# Side-chain replacements in a nanobody against azurin

The target was azurin from the Bacteroidota/Chlorobiota group.

Target sequence: MLLASCGGGGGESKKDSSKDEGMKIEQKTQEKAEKDVPETVEITIEGDDQMKFNMKKIEVYEGQTVKLTLKHVGKMTKKAMGHNWVLLAKGVDKAAFGAEAAGMENGIENDHIPADRSEDIIAHTKLLGGGEETTIEFEAPEAGGYDFMCSFPGHYASMNGKFIVKKP

Starting nanobody, numbered sequentially rather than by an antibody scheme: QVQLVESGGGLVQAGGSLRLSCAASGIIFRSYSVAWYRQDPGKQRALVARISTVGRLSYDDSVKGRFTISRDNAKNTVHLQMNSLKPEDTAVYYCNARNFRIQEEYWGQGTQVTVSS

Predicted starting complex, target first:
Amino acid sequence: MLLASCGGGGGESKKDSSKDEGMKIEQKTQEKAEKDVPETVEITIEGDDQMKFNMKKIEVYEGQTVKLTLKHVGKMTKKAMGHNWVLLAKGVDKAAFGAEAAGMENGIENDHIPADRSEDIIAHTKLLGGGEETTIEFEAPEAGGYDFMCSFPGHYASMNGKFIVKKP
Amino acid sequence: QVQLVESGGGLVQAGGSLRLSCAASGIIFRSYSVAWYRQDPGKQRALVARISTVGRLSYDDSVKGRFTISRDNAKNTVHLQMNSLKPEDTAVYYCNARNFRIQEEYWGQGTQVTVSS
Repeated sequence: MLLASCGGGGGESKKDSSKDEGMKIEQKTQEKAEKDVPETVEITIEGDDQMKFNMKKIEVYEGQTVKLTLKHVGKMTKKAMGHNWVLLAKGVDKAAFGAEAAGMENGIENDHIPADRSEDIIAHTKLLGGGEETTIEFEAPEAGGYDFMCSFPGHYASMNGKFIVKKP
Repeated sequence: QVQLVESGGGLVQAGGSLRLSCAASGIIFRSYSVAWYRQDPGKQRALVARISTVGRLSYDDSVKGRFTISRDNAKNTVHLQMNSLKPEDTAVYYCNARNFRIQEEYWGQGTQVTVSS
């Protein structure tokens, strides 16, 4: 049958025979055991005028330097449709965080980032209006699952996702 | 008041070894990602090796298998064991400590490594 006959590939050319195959398998196995994971990962995420991020899941490796760029690809003003990107610590109640951020006095001026929640935030961008972008750098935290969101009033329910940190 | 003090540089024959050390004071050391960089004349500093706050190790491809970075959080030190040295490893080496959460970064003054053929 097809599978068995392909085992030999006719041992042709192969430029070398021999196959041999066992040796190639061993070499591939050894090469895979030493995988490279880059020190830095670059991520671009977009927010639009429909209150959507263009992705719901970000995957990185523990301890990587993360360069994250947020782009507001809409046209509405910061006051009308502001976007930020906020990465929450494990176990933070996303709805409670969002409600506090929405109710901030001088929210726009302070990027809708509550000053008293600094221990609940791993990283965040400033608040953007349409056509703006910003880049932040941070170290990926311990392996595990984390939530990200936009904390502009009313946005957290539709503008959120998972930030998955894997062990290398 | 923050200080990063390097030591261990010098002149060595090709094939030899050196151990660079960096002692940190004035910071909560465990909260910093620490690294060694090198600088060639006329060029920007380039990363050689990094050990993150969670222990992730990163190496430039040119030094993998020859250099080992380590840290001792109890002594506030970071080290670079440099084995099988080549003339191309000649550079000024800098200790770097960076805390991404509070956006603080510090540099040592550098230590010269010279590898003769």

All structures and binding changes described here were computed predictions, not experimental observations.

## Step 1: glycine in place of Arg50

The first replacement removed the side chain of binder Arg50 in CDR2. Its contacts were unknown, because the starting design could not be placed reliably on azurin. The change was predicted to diminish binding. The variant's placement was also uncertain, so no contact explained the result.

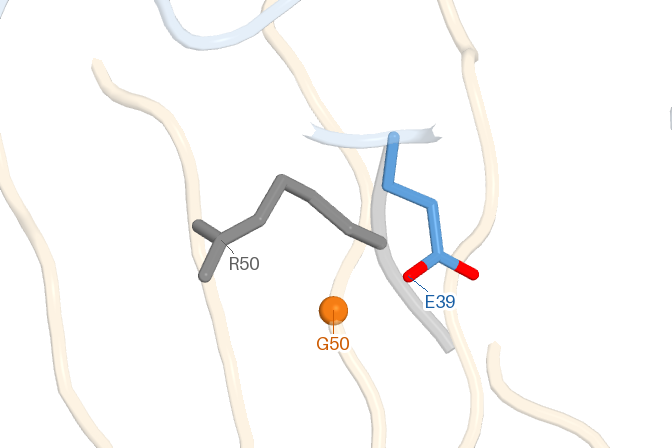
Glycine (orange) in place of binder Arg50 (gray), with target Glu39 in blue. Dashes in these pictures mark polar contacts in a single prediction; only those that persist from model to model count as bonds in the text.

## Step 2: serine in place of Arg30, phenylalanine in place of Arg56

Two binder arginines without assignable partners, Arg30 in CDR1 and Arg56 in CDR2, became serine and phenylalanine. Together these replacements were predicted to be harmful. No dependable binding geometry emerged, and their effects could not be separated.

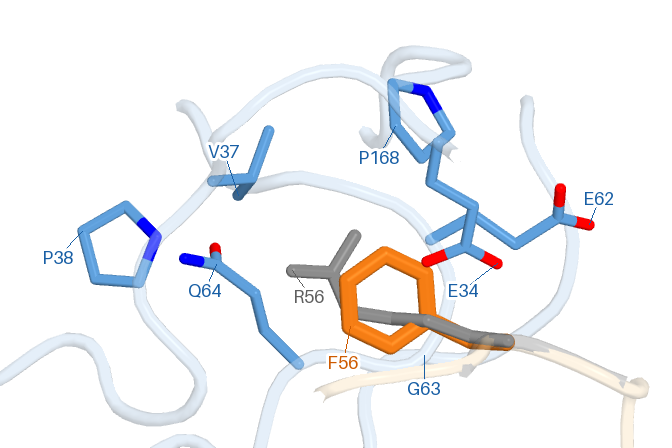
Phenylalanine in place of binder Arg56, with target Val37, Glu62, Gly63 and Pro168.

## Step 3: tyrosine in place of Arg56

Binder Arg56, its partners still undefined, was exchanged for tyrosine alone. The modelled interface deteriorated relative to the start. A flexible cation had become a neutral ring, but without a reliable complex the cause stayed open.

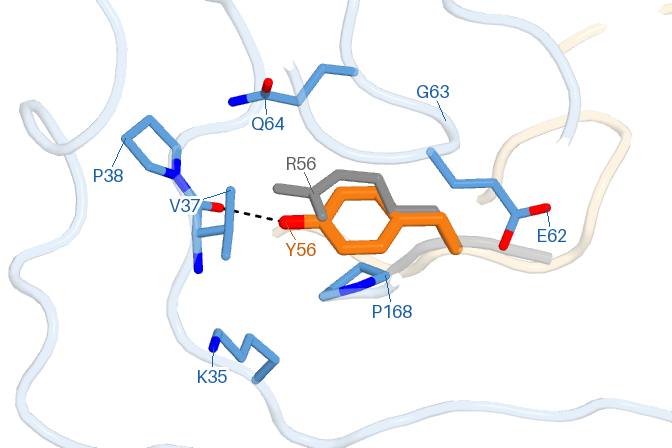
Tyrosine in place of binder Arg56, with target Val37, Pro38, Glu62 and Gly63.

## Step 4: lysine in place of Arg56

Lysine at the same binder position kept the positive charge. This was predicted to diminish binding, and no trustworthy contacts appeared. Charge alone therefore seemed insufficient to stand in for arginine, whose flat guanidinium group offers more hydrogen-bond donors.

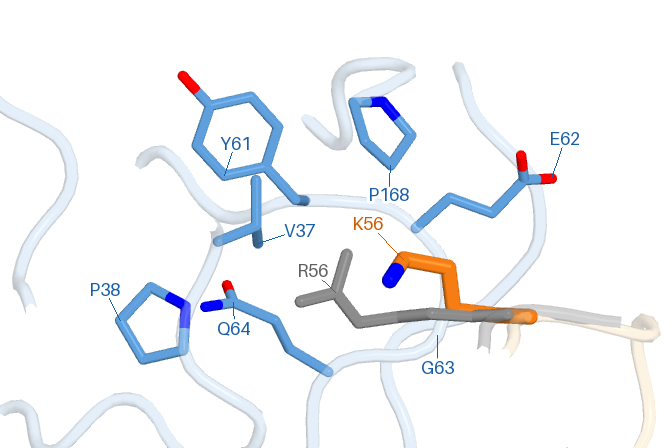
Lysine in place of binder Arg56, with target Val37, Tyr61, Glu62 and Gly63.

## Step 5: tryptophan in place of Phe100

In CDR3, binder Phe100, which had no established contacts, became the larger tryptophan. The replacement was predicted to be harmful. Extra aromatic surface did not settle the nanobody onto a definite site.

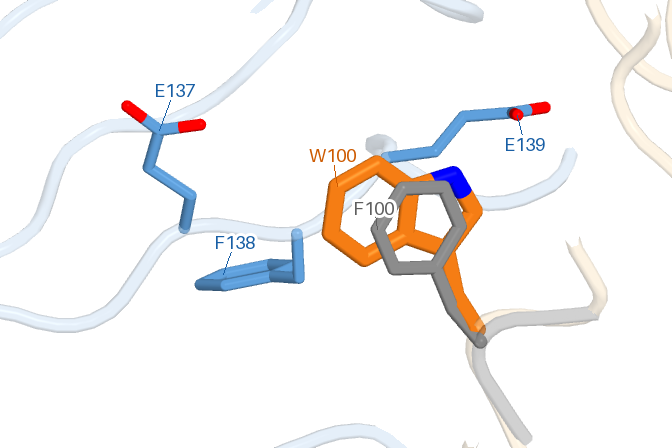
Tryptophan in place of binder Phe100, with target Glu137, Phe138 and Glu139.

## Step 6: leucine in place of Arg101

Hydrophobic leucine replaced binder Arg101, another CDR3 residue without known partners. Compared with the start, the modelled interface deteriorated. The docking remained too uncertain to show why.

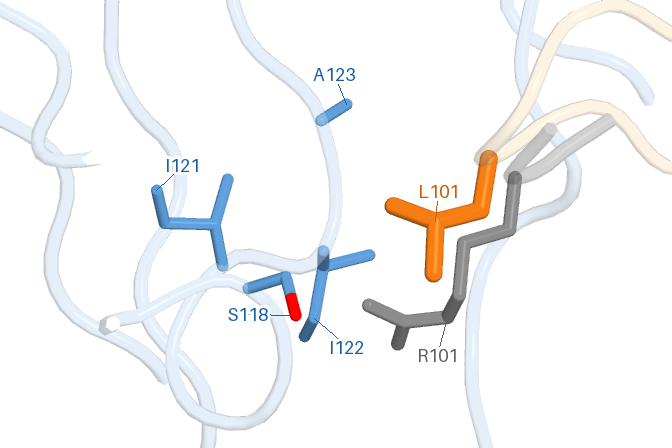
Leucine in place of binder Arg101, with target Ser118, Ile121, Ile122 and Ala123.

## Step 7: lysines in place of Phe100 and Gln103

Binder Phe100 and Gln103, neither with defined contacts, both became lysine. The pair was predicted to diminish binding. Added positive charge in CDR3 produced no reliable orientation, and neither lysine could be blamed individually.

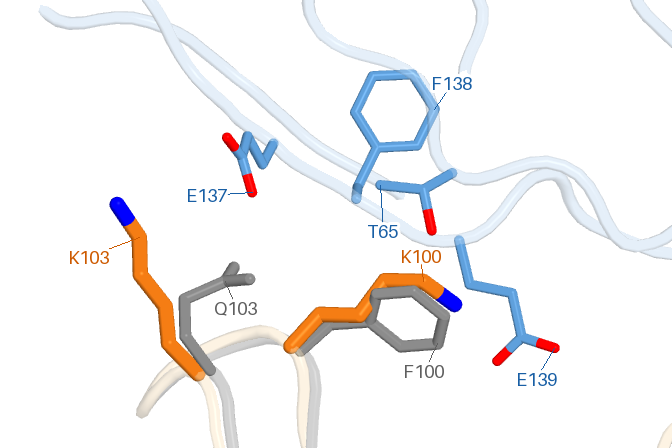
Lysines in place of binder Phe100 and Gln103, with target Thr65, Glu137, Phe138 and Glu139.

## Step 8: tyrosine in place of Thr53

Small, polar Thr53 in the binder's CDR2, also without assignable contacts, became tyrosine. This replacement was predicted to be harmful, with no dependable structure to explain it. The starting sequence remained the best design so far.

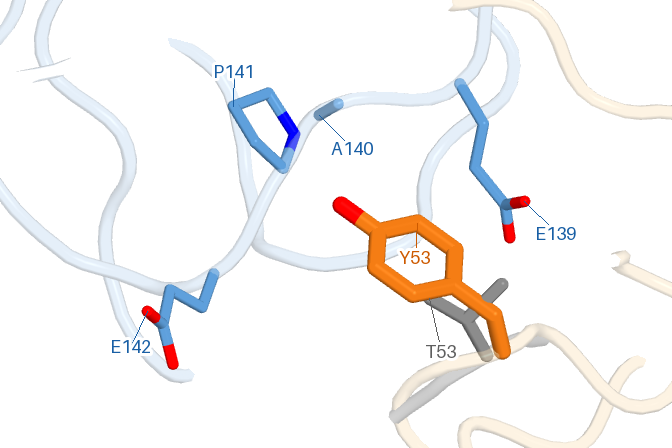
Tyrosine in place of binder Thr53, with target Glu139, Ala140, Pro141 and Glu142.

## Step 9: tyrosine in place of Ser58, leucine in place of Phe100

Binder Ser58 in CDR2 became tyrosine and Phe100 became leucine. Neither old residue had known partners. The modelled interface improved greatly, and both replacements were carried forward in the best design so far.

The nanobody now adopted a well-defined position. Its Tyr58 rested against target Glu39, while its Leu100 lay against Glu137 and Phe138 on a target strand. Tyrosine may have supplied surface that serine lacked, and leucine may have fitted the strand better than a rigid ring, but neither replacement was tested alone.

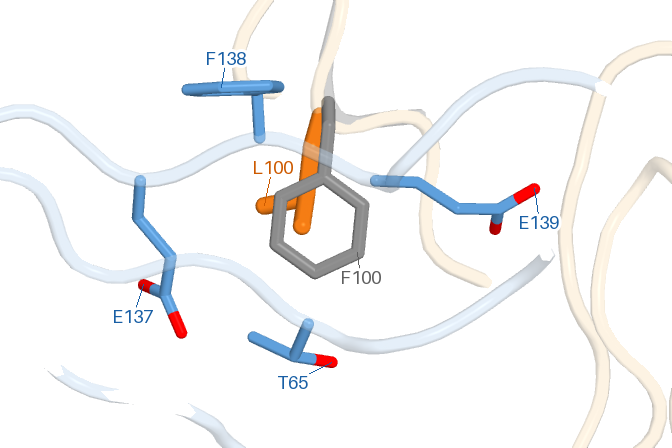
Leucine in place of binder Phe100, with target Thr65, Glu137, Phe138 and Glu139.

## Step 10: tyrosine in place of Arg56, arginine in place of Tyr58

These replacements swapped two CDR2 side chains. Binder Arg56 had touched target Val37 and Gly63 and hydrogen-bonded to the Glu62 backbone, while binder Tyr58 had leaned on target Glu39.

The swap was predicted to diminish binding sharply and was dropped. The nanobody lost its defined placement despite an unchanged composition, suggesting that the location of these groups mattered, beyond overall charge.

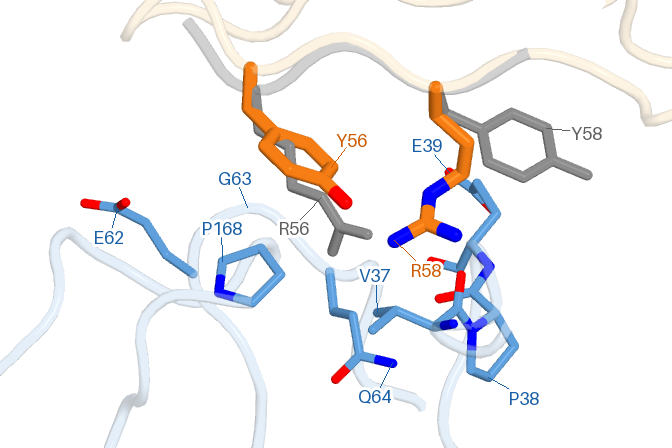
Tyrosine in place of binder Arg56 and arginine in place of Tyr58, with target Val37, Glu39, Glu62 and Gly63.

## Step 11: arginine in place of Ser52, tyrosine in place of Leu100

Binder Ser52 in CDR2, which touched target Gly63, became arginine, and binder Leu100, which met target Glu137 and Phe138, became tyrosine. The combination was predicted to be very harmful and was not kept.

Binder Arg52 formed salt bridges with target Glu39 and Glu139, plus hydrogen bonds to Thr65 and the backbones of Glu39 and Gly63. Binder Tyr100 covered target Thr65 and Glu137 through Glu139, and binder Ser33 gained a hydrogen bond to that last glutamate. However, the nanobody shifted: its Leu47 left target Glu39, its Arg98 lost a salt bridge there, and its Thr53 stopped packing against target Glu139. The bulkier residues may have won their contacts by displacing a better arrangement.

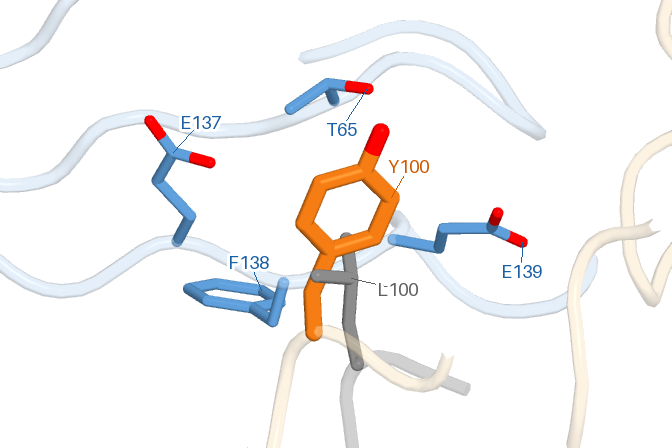
Tyrosine in place of binder Leu100, with target Thr65, Glu137, Phe138 and Glu139.

## Step 12: threonine in place of Arg98, isoleucine in place of Arg101

Both CDR3 arginines gave way to shorter, neutral residues. Binder Arg98 had formed a salt bridge with target Glu39 and a hydrogen bond with Thr65. Binder Arg101 had hydrogen-bonded to the target backbone at Ser118 and Ile121.

The modelled interface deteriorated severely, so the arginines stayed. The variant had no reliable placement, plausibly because one or both polar anchors were needed.

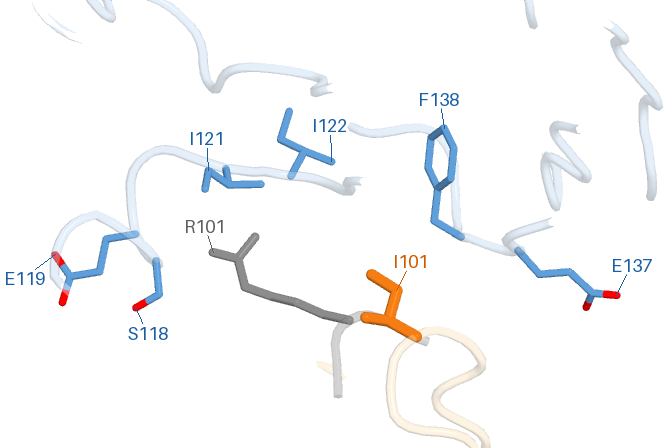
Isoleucine in place of binder Arg101, with target Ser118, Glu119, Ile121 and Ile122.

## Step 13: alanine in place of Ser52

Alanine removed the hydroxyl from binder Ser52, which sat against target Gly63. This was predicted to boost binding, and the variant became the best design so far.

Ala52 kept the Gly63 contact. The nanobody shifted, bringing its Val54 against target Pro141, while its Thr53 lost packing against target Glu139. Serine had shown no hydrogen bond to the target, so a methyl group may have filled this spot without the cost of burying a hydroxyl.

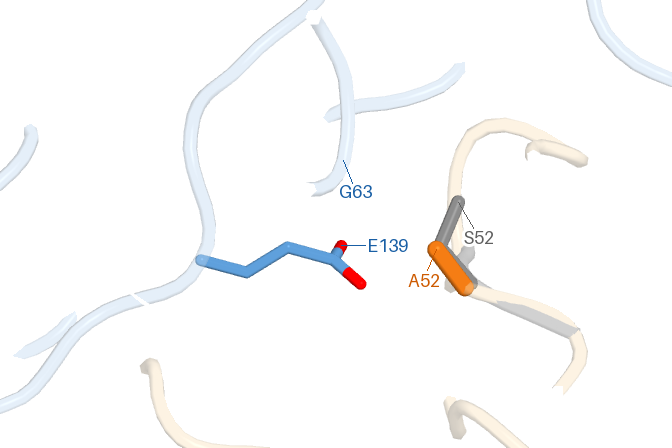
Alanine in place of binder Ser52, with target Gly63 and Glu139.

## Step 14: tyrosine in place of Arg56

Tyrosine was tried at binder position 56 in the Ala52 background. Here Arg56 had hydrogen-bonded to the backbone of target Val37 and lain against Val37, Gly63 and Pro168.

The replacement was predicted to diminish binding greatly and was discarded. No well-defined complex remained. The ring probably could not reproduce arginine's combination of flexible reach and backbone hydrogen bonding.

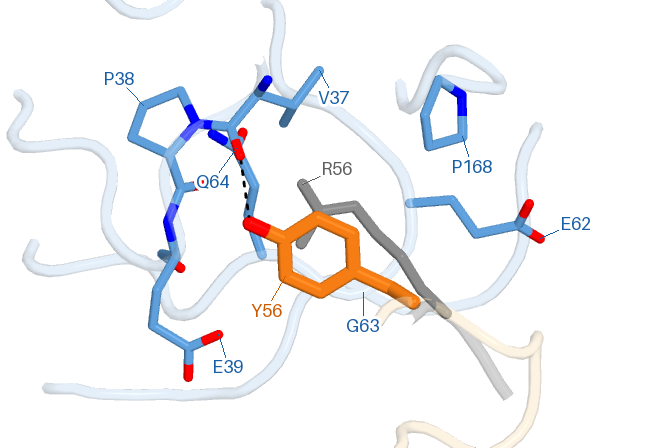
Tyrosine in place of binder Arg56, with target Val37, Glu39, Gly63 and Pro168.

## Step 15: serine in place of Arg56, glutamine in place of Arg101

Binder Arg56, which held the target backbone at Val37, became serine, and binder Arg101, which held it at Ser118 and Ile121, became glutamine. Against the best design so far, the pair was predicted to be very harmful.

The nanobody took up a different position, in which neither new residue kept a consistent contact with azurin. Shorter polar groups apparently could not substitute for both arginines, although the share of each was unresolved.

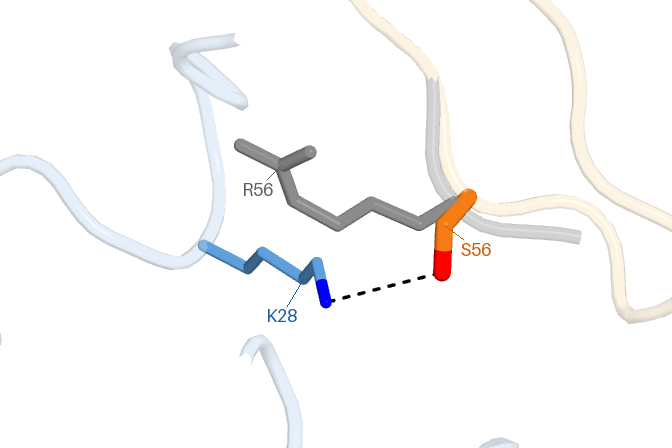
Serine in place of binder Arg56, with target Lys28.

## The resulting design and the target's preferences

The best design overall came from step 13, with alanine in place of Ser52, tyrosine in place of Ser58 and leucine in place of Phe100. Together these were predicted to boost binding greatly over the start, and the interface was modelled with confidence.

Final sequence: QVQLVESGGGLVQAGGSLRLSCAASGIIFRSYSVAWYRQDPGKQRALVARIATVGRLYYDDSVKGRFTISRDNAKNTVHLQMNSLKPEDTAVYYCNARNLRIQEEYWGQGTQVTVSS

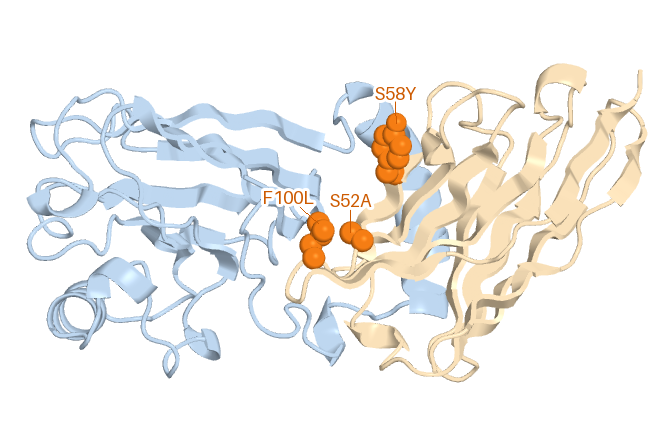
The final complex, with azurin in pale blue, the nanobody in pale orange and the side chains that differ from the start as orange spheres.

The predictions favored a binder that surrounded target Glu39, with salt bridges from Arg50 and Arg98 and packing from Tyr58 and framework Leu47. They also favored arginines at binder positions 56 and 101, which reached the target backbone at Val37 and at Ser118 and Ile121, respectively. Every variant that replaced any of these arginines fared worse, even with lysine at position 56.

Elsewhere, modest side chains were preferred. Binder Ala52 met target Gly63, binder Thr53 hydrogen-bonded to target Glu139, binder Val54 touched target Glu62 and Pro141, and binder Leu100 lay on target Glu137 and Phe138.

The predictions argued against tyrosine at binder position 53 and tryptophan at 100. Arginine at 52 or 58 and lysine or tyrosine at 100 also appeared in poorer designs, though only alongside other replacements. Although this surface was rich in glutamates, extra positive charge was not rewarded in the variants tried. The modelled interface did best with its existing arginines retained and small or well-fitting neutral side chains around them.